# Side-chain swaps in a minibinder against a DUF3575 protein

The target is a DUF3575 domain-containing protein from Lacihabitans.

Target sequence: MKTRILFSAFFLLSLTTTAQDLVGRKIVNANLFLNATFNNGERVSTYTTTILTGKVKSDNTYWAFGAVLDNMNIQNSNNSLVNFGPAVEYGKFVKVVDRFYMAPVVGGSIQGVFGDTPGVKANIYAIPMRIMYDFSNHFMLSASFGSVNLSTISVQGLTNINLSGSLTNNSSFGVFYTFK

Starting binder sequence: DEFSINIFILRPRGKTYIVITLGDPDTKNYKILKALQKLREHEEDDDDDDDDDEFYQEILDILRQ

Here is the predicted structure of the unmutated complex.
């Protein structure tokens, strides 16, 4: 029973219409990552906006370059921390069915820390599976459920090195615009 | 299923402290930066080692939360 059902499902998937081929297309990607934590009754919220642009190569891989803006707010505080700098991402579009893609990606950034105590922040991240849907032949929506991040921040008197990750907790949402 | 592991290297006045702790770094980094700003402002008044010990304890307390 299960084998016949599985074979039938696989055969039907092979008959789906071909989706757009992304090879050679230019991409512009905007991602928003949201994180909120509570520390001693205070909410700490981080908003990370990333805008990247690149081109899909013949092997469905891409390099994308751009900038990241990182903003952190603490509840009941008038102060925010702002980081800004260049970012890069390397990924591969893998067509699953018709309009659905998945992409493993890796990337990183180097950011200036701005404010009263200036410094530098850098990170390297990996997203094993970004899920994407091509809903209009030029726009894809994306969501990520899981990541690993290695980051460092260095200011006068403080250096932090952090390794963090999650398999399911991810609030990263994005839009891809593709064109020739 | 979340994890977060930190190494904090603190050099407020040249002496080095290294602490390994769990948890989200963002709140800790912010609070430590504020404590460092206060220490720097106090440094202009005088060079008192007792004030340094007090600020060091504040930073260590932040890291252990």
């Amino acid at each position: 029973m299960k084998t016949r059902i599985l074979f039938s499902a696989f055969f039907l998937l092979s008959l789906t219409t071909t989706a757009q081929d992304l090879v050679g297309r230019k991409i512009v990607n905007a991602n928003l990552f949201l994180n909120a934590t509570f520390n001693n009754g205070e909410r700490v919220s981080t908003y990370t906006t990333t805008i990247l642009t690149g081109k899909v190569k013949s092997d469905n891989t891409y390099w994308a370059f751009g900038a990241v803006l990182d903003n952190m707010n603490i509840q009941n505080s008038n102060n925010s921390l702002v980081n800004f700098g260049p970012a890069v991402e390397y990924g591969k579009f893998v067509k699953v069915v018709d309009r659905f893609y998945m992409a493993p990606v890796v990337g990183g950034s180097i950011q200036g820390v701005f404010g009263d105590t200036p410094g530098v922040k850098a990170n390297i991240y990996a997203i094993p599976m970004r899920i994407m849907y091509d809903f209009s032949n030029h726009f894809m929506l994306s969501a990520s459920f899981g990541s690993v991040n290695l980051s460092t921040i260095s200011v006068q008197g403080l250096t932090n090195i952090n390794l963090s990750g999650s398999l399911t907790n991810n609030s990263s949402f994005g839009v891809f615009y593709t064109f020739k | 299923d979340e994890f977060s592991i930190n190494i904090f290297i603190l050099r407020p006045r040249g002496k080095t402290y290294i602490v390994i702790t769990l948890g989200d770094p963002d709140t800790k980094n912010y609070k430590i930066l504020k404590a460092l700003q206060k220490l720097r402002e106090h440094e202009e008044d005088d060079d008192d080692d007792d004030d340094d010990d007090e600020f060091y304890q504040e930073i260590l307390d932040i890291l252990r939360q």

All structures and outcomes described here come from a model's predictions, and none from an experiment.

## Asp1Pro/Glu2Arg

The modeled complex suggests that Asp1Pro/Glu2Arg leaves binding essentially unchanged from the parent, meaning the best design so far. In the binder's N-terminal loop, Asp1 hydrogen-bonds to target Thr168 and Glu2 to target Asn169. Proline and arginine give up these bonds and only graze the target, so the bonds appear dispensable. The starting design remains the parent.

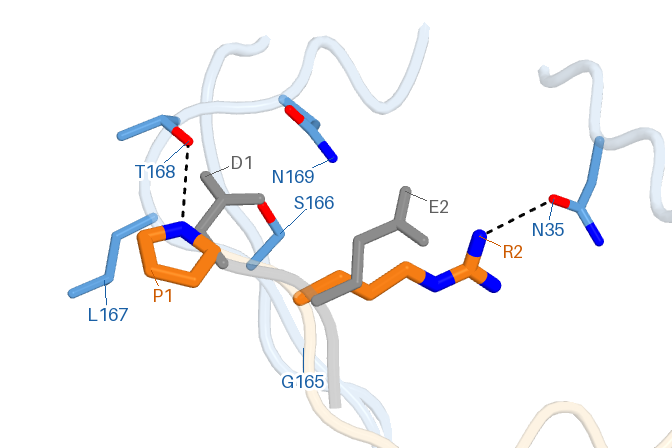
Asp1Pro/Glu2Arg near target Thr168 and Asn169, with old side chains in gray, new ones in orange and target residues in blue. Dashes in these pictures mark polar contacts in a single prediction; the text goes by what most predictions agree on, which may be fewer bonds.

## Phe8Tyr/Asp26Ser

With Phe8Tyr/Asp26Ser in place, the target is predicted to be engaged better than by the parent. Position 8 lies in the binder's first strand, where tyrosine rests against target Leu158 and Asn160 just as phenylalanine does. In the helix, Asp26 leans on target Met72, whereas the smaller serine only brushes Met72 and Val44. Removing a charge from beside these nonpolar residues may help, but either swap could be responsible. Both carry forward.

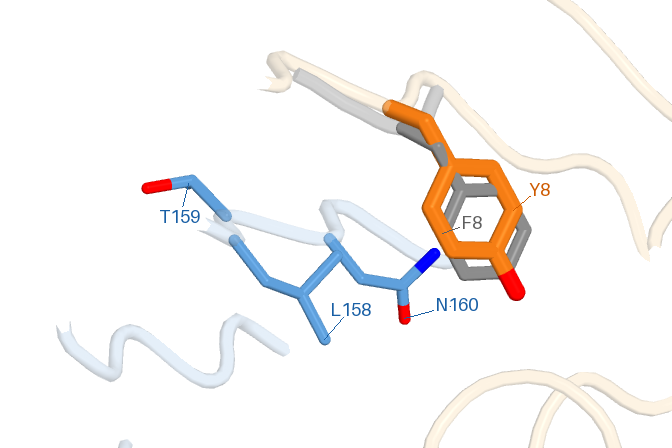
Phe8Tyr beside target Leu158, Thr159 and Asn160.

## Tyr30Arg/Lys31His/Arg40Glu

For Tyr30Arg/Lys31His/Arg40Glu, the predicted call is no real difference. All three swaps are in the binder's helix. Arg30 keeps tyrosine's packing against target Ile74 and adds a salt bridge to target Glu42, while position 31 stays marginal. Glu40 loses arginine's packing and hydrogen bond with target Gln156, and binder Leu33 leaves target Thr117. Gains and losses may cancel, or each may matter little. The parent is kept.

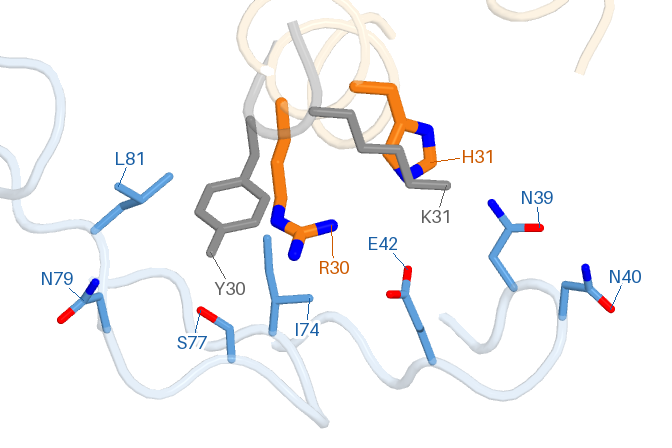
Tyr30Arg/Lys31His with target Glu42, Ile74 and their neighbors.

## Phe3Tyr/Arg11Pro/Tyr30Lys

The model suggests that Phe3Tyr/Arg11Pro/Tyr30Lys greatly loosens binding relative to the parent. The binder's first strand pairs with a target strand through backbone hydrogen bonds, and both ends suffer here. Proline has no amide hydrogen, and Pro11 loses the backbone bond to target Gly157. Tyr3 keeps its backbone bond to target Gly165 but loses phenylalanine's packing along Leu163 to Gly165. Binder Ile5 also drops its bond to target Asn162.

Lys30 still reaches target Ile74 and adds Asn79, so the damaged strand is the likelier cause. The candidate is discarded.

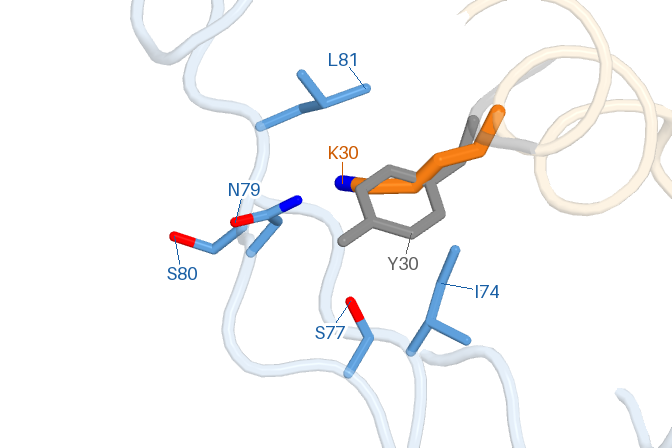
Tyr30Lys among target Ile74, Ser77, Asn79 and Leu81.

## Ser4His/Asn29Thr/Gln37His

Ser4His/Asn29Thr/Gln37His is predicted to engage the target less well than the parent does. His4 preserves serine's hydrogen bond to target Asn162 and adds packing on Ser164, but the neighboring binder Ile5 loses its own bond to Asn162. In the helix, Thr29 gives up asparagine's hydrogen bond to target Asn160, and His37 gives up glutamine's to target Thr117. These polar losses plausibly add up, and the parent stands.

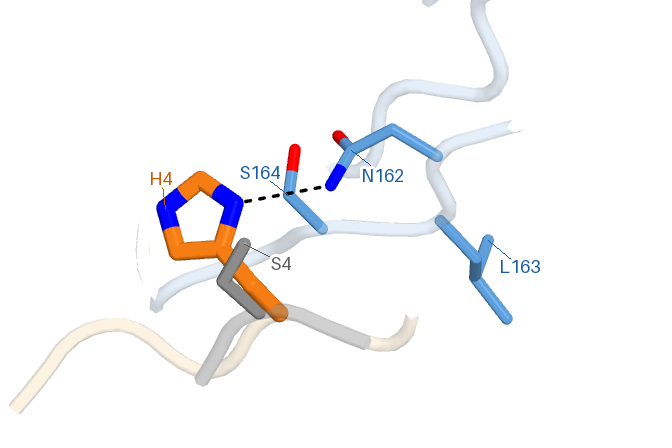
Ser4His next to target Asn162, Leu163 and Ser164.

## Asp1Leu/Tyr30Asn

The computed verdict on Asp1Leu/Tyr30Asn is weaker binding. Leu1 trades aspartate's hydrogen bond to target Thr168 for packing and a backbone bond with target Leu167, which looks like a fair exchange. Asn30 still touches target Ile74. A short, polar side chain may cover that hydrophobic residue less well than tyrosine or arginine, but the contacts do not settle the cause. Neither swap is kept.

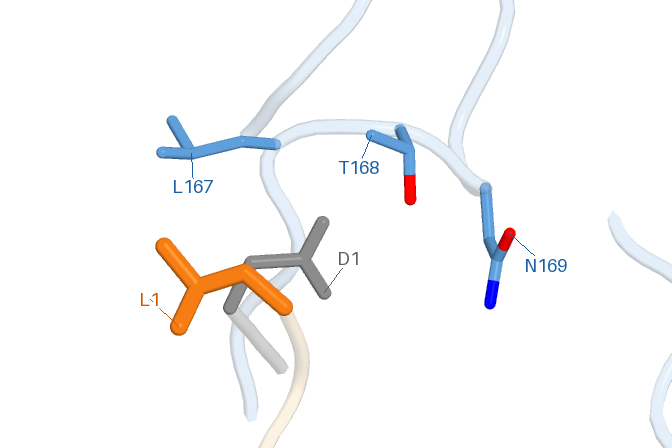
Asp1Leu beside target Leu167, Thr168 and Asn169.

## Phe3Tyr/Ser4Ile/Arg40Asn

In the modeled complex, Phe3Tyr/Ser4Ile/Arg40Asn loosens binding compared with the parent. Tyr3 again loses the packing along target Leu163 to Gly165, perhaps because its hydroxyl fits poorly there. Ile4 lies against target Ser164 but cannot make serine's hydrogen bond to Asn162, and binder Ile5 loses its bond to that residue too.

Binder Asn40 only skims target Gln156. Since Glu40 abandons that contact in a candidate with no predicted penalty, the strand swaps are the stronger suspects. The parent is unchanged.

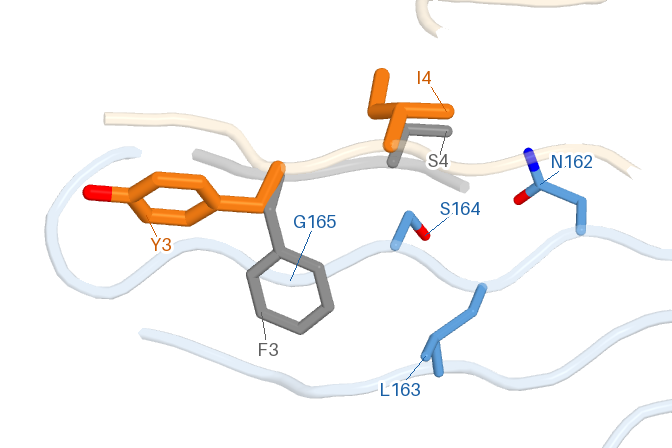
Phe3Tyr/Ser4Ile along target Asn162 to Gly165.

## Glu2His/Gly23Leu

With Glu2His/Gly23Leu, the binder is expected to hold the target less well than the parent does. His2 exchanges glutamate's contacts with target Asn169 for a hydrogen bond to the backbone of target Gly165. Gly23, in a binder loop, lightly touches target Asn162, while Leu23 makes no lasting contact. These small changes explain little. Glycine can adopt backbone angles that leucine cannot, so loop strain is one possibility. The candidate is dropped.

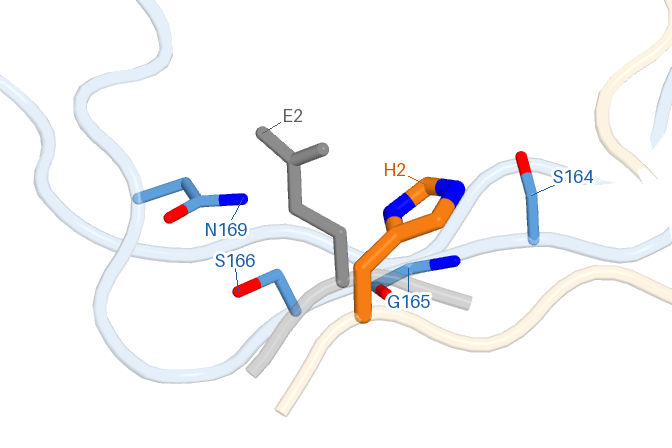
Glu2His near target Gly165, Ser166 and Asn169.

## Asn6Met/Lys31Arg

The call on Asn6Met/Lys31Arg is much weaker predicted binding. Asn6, midway along the binder's first strand, hydrogen-bonds to both target Asn160 and Asn162. Its amide can donate and accept hydrogen bonds, a good match for those asparagines. Methionine merely rests on Asn162, and a new bond from binder Tyr8 to Asn160 does not rescue the candidate. Position 31 is peripheral with either side chain, so losing Asn6 is the probable cause. The parent stays.

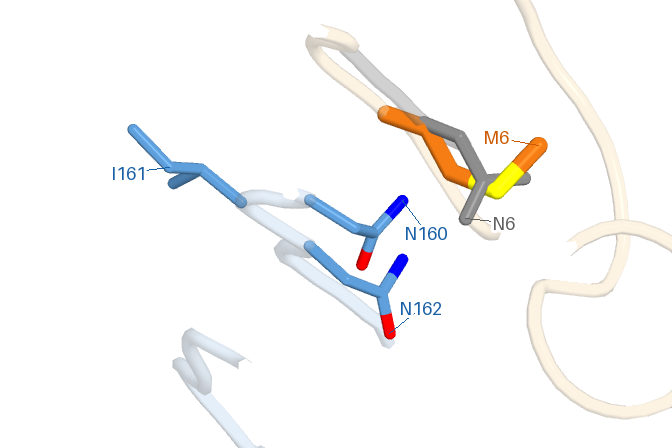
Asn6Met facing target Asn160, Ile161 and Asn162.

## Ile9Gln/Gln65Arg

Modeling suggests that Ile9Gln/Gln65Arg weakens binding relative to the parent. Gln9 retains isoleucine's backbone bond to target Thr159, while Arg65, at the binder's C-terminus, loses glutamine's hydrogen bond to target Asn40. Beta-branched residues such as isoleucine favor strands, so Gln9 might make the pairing less stable even with its bond intact. The two effects cannot be separated here, and neither swap carries forward.

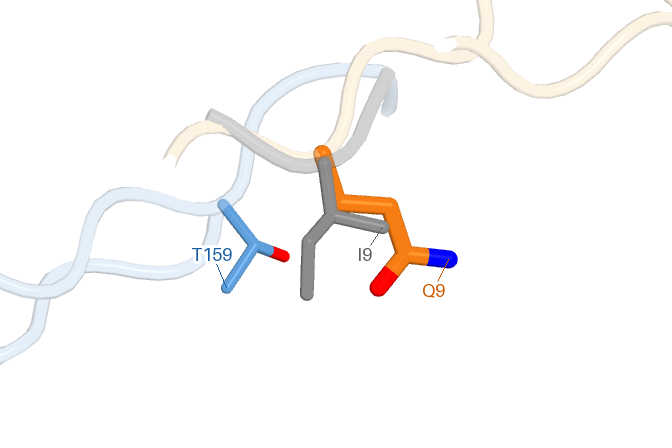
Ile9Gln opposite target Thr159.

## Asp24Gln/Leu33Ile/Gln65Thr

With Asp24Gln/Leu33Ile/Gln65Thr in place, predicted engagement is about as good as the parent's. Binder position 24 stays at the fringe of the interface. Ile33 keeps leucine's packing on target Thr117 and Val155, but both it and binder Tyr8 lose packing on target Leu158. New contacts from binder Ser4 to target Ser164 and binder Thr27 to target Ile74 may compensate. Thr65 forfeits the bond to target Asn40, which therefore seems nonessential. The parent is retained.

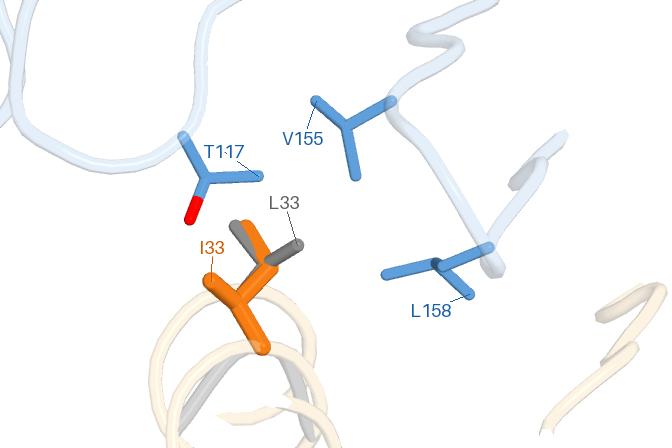
Leu33Ile with target Thr117, Val155 and Leu158.

## Ile5Lys/Asn6Pro

For Ile5Lys/Asn6Pro, the prediction is far weaker binding. In the parent, Ile5 bonds through its backbone to target Asn162 and Leu163, and Asn6 bonds to target Asn160 and Asn162. Neither replacement holds a stable contact. The binder shifts position, losing its N-terminal hydrogen bonds while its helix finds new ones with target Thr37 and Thr46. A mid-strand proline probably breaks the pairing, and lysine's charge may add to the damage. The candidate is set aside.

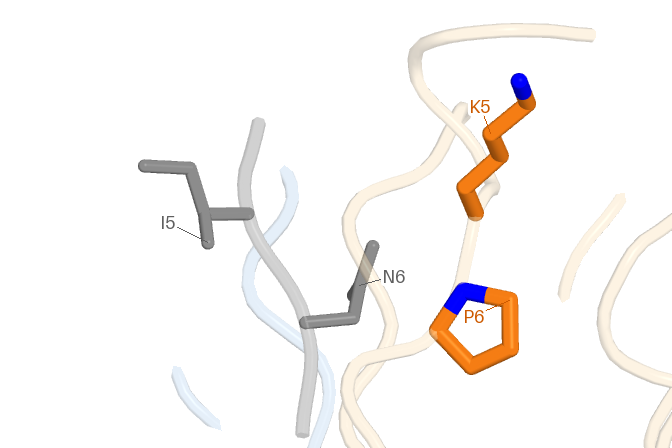
Ile5Lys/Asn6Pro with the old binder laid onto the new pose, where no target residue is near enough to be drawn.

## Tyr8Gln/Arg40Lys

The modeled complex points to a large loosening of binding with Tyr8Gln/Arg40Lys. Gln8 gains a hydrogen bond to target Asn160 but no longer covers target Leu158, and binder Pro25 comes away from target Asn162. Lys40 makes only slight contact with target Gln156, a loss tolerated earlier. That casts suspicion on position 8. Because the Leu158 contact also lapses in the neutral Leu33Ile candidate, the aromatic ring may contribute more than that contact alone. The parent holds.

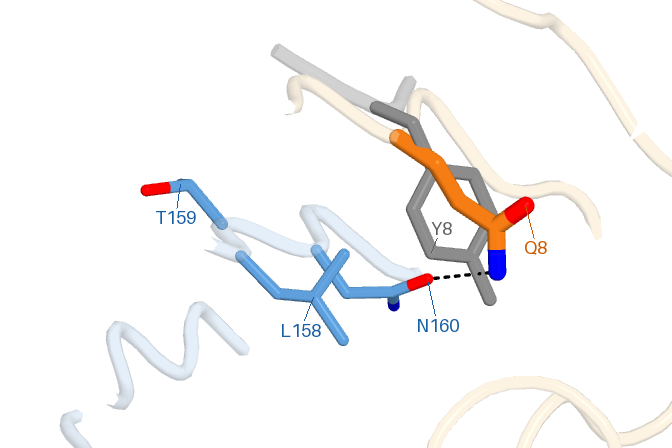
Tyr8Gln beside target Leu158, Thr159 and Asn160.

## Asn6Leu/Ile7Asn/Leu10Trp

With Asn6Leu/Ile7Asn/Leu10Trp, the target is predicted to be engaged far less well than by the parent. The model cannot place this binder with confidence, so its new contacts are unknown. Leucine cannot reproduce Asn6's side-chain hydrogen bonds. Asparagine is a poorer strand former than Ile7, which pairs with target Ile161, and tryptophan is much bulkier than Leu10, which lies against target Leu158. Any of these could contribute, and none is kept.

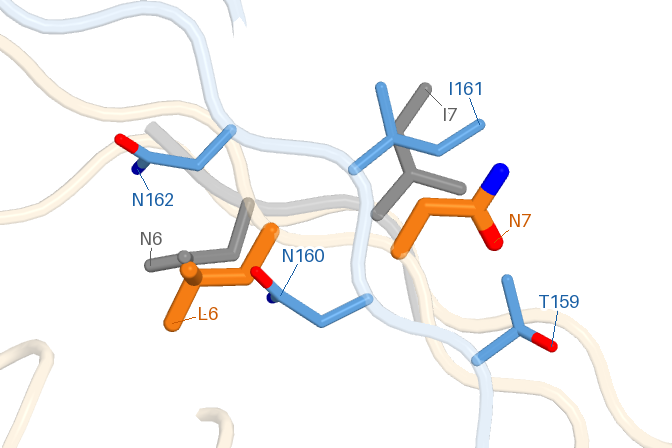
Asn6Leu/Ile7Asn along target Thr159 to Asn162.

## Ile5Tyr/Ile9Thr/Pro12Leu

The computed verdict on Ile5Tyr/Ile9Thr/Pro12Leu is tighter binding. Tyr5 keeps the backbone bonds to target Asn162 and Leu163, and Thr9 keeps the one to target Thr159. Leu12 loses proline's faint touch on target Gly157. Elsewhere, binder Asn6 gains packing on target Asn162 and binder Tyr30 on target Met72, while binder Leu33 leaves target Thr117.

The contacts offer no clear explanation. Tyrosine and threonine both suit strands, and removing a proline may let this strand settle better, but no single swap can be credited. This candidate becomes the parent.

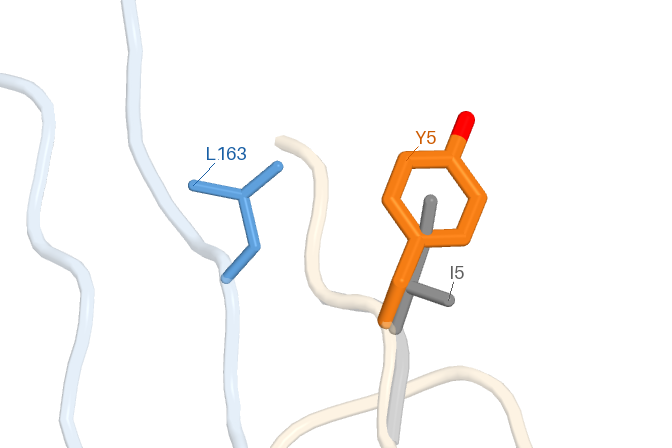
Ile5Tyr next to target Leu163.

## Tyr5Leu/Thr27Ala/Lys28Arg

The model suggests that Tyr5Leu/Thr27Ala/Lys28Arg loosens binding relative to the new parent. Leu5 makes the same backbone bonds as tyrosine. In the helix, Ala27 still packs against target Asn39, and Arg28 just reaches that residue, whereas lysine has no consistent partner. Binder Leu33 exchanges target Leu158 for Thr117. Little changes at the swapped positions to account for the decline, and the parent is kept.

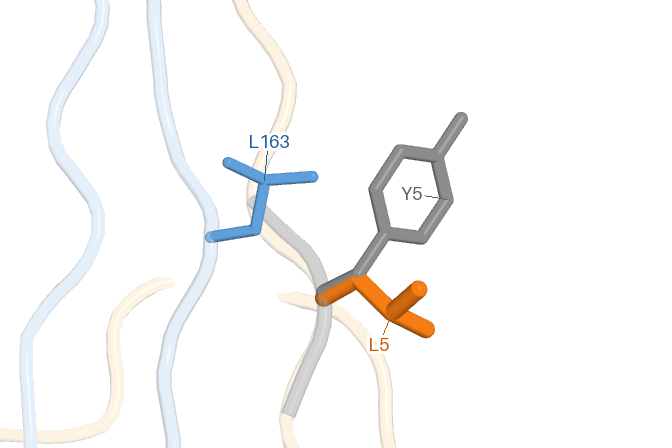
Tyr5Leu beside target Leu163.

## Tyr5Leu/Lys28Arg

With Tyr5Leu/Lys28Arg, predicted engagement again falls short of the parent's, so the decline does not require Thr27Ala. The backbone bonds at position 5 persist, Arg28 has no lasting target contact, and binder Leu33 makes the same exchange as before. Position 5 is the likelier cause, perhaps because tyrosine supports the strand better than leucine, although an indirect effect of Arg28 remains possible. The parent stays.

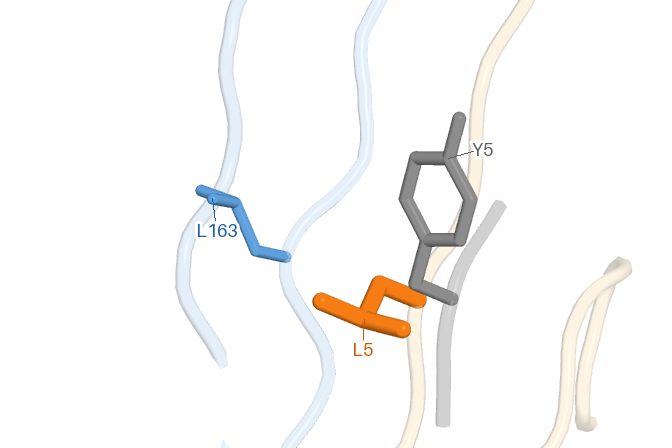
Tyr5Leu with target Leu163.

## The final design

The best design carries Ile5Tyr/Phe8Tyr/Ile9Thr/Pro12Leu/Asp26Ser. It is predicted to bind better than the starting design, and the model is confident in its interface.

Final binder sequence: DEFSYNIYTLRLRGKTYIVITLGDPSTKNYKILKALQKLREHEEDDDDDDDDDEFYQEILDILRQ

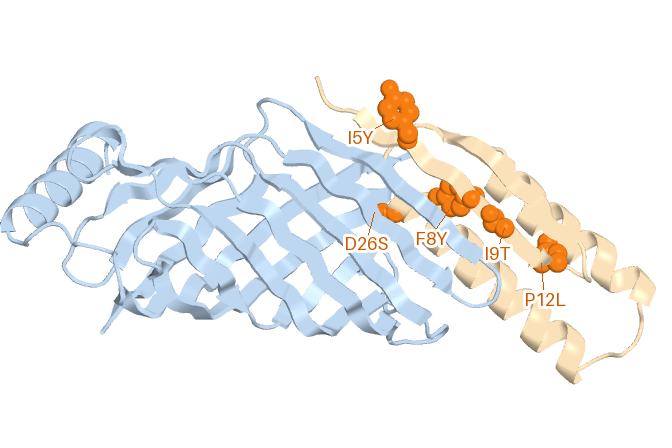
The whole final complex, with the target in pale blue, the binder in pale orange and the side chains that differ from the start as orange spheres.

## What this target wants from a binder

Above all, the predictions favor an intact strand paired with target Gly157 to Gly165 through the backbone of binder positions 3, 5, 7, 9 and 11. Strand-forming residues suit these positions, notably Phe3, Tyr5, Ile7 and beta-branched threonine or isoleucine at 9. Between them, the favored side chains match the target's chemistry: small, polar Ser4 for target Asn162, the Asn6 amide for target Asn160 and Asn162, and an aromatic ring at 8 alongside Leu10 for target Leu158.

The binder's helix supplies further packing, with Tyr30 on target Met72 and Ile74, and Ile32 and Leu33 around target Leu158 and Val155. Arginine at 30 and isoleucine at 33 appear tolerable, and the polar contacts at binder positions 1, 2, 40 and 65 seem replaceable.

Because the swaps come in groups, each preference is an inference. The predictions argue most strongly against proline within the paired strand, replacing Asn6 and removing the ring at position 8. They also discourage tyrosine at 3 and bulky side chains at 4.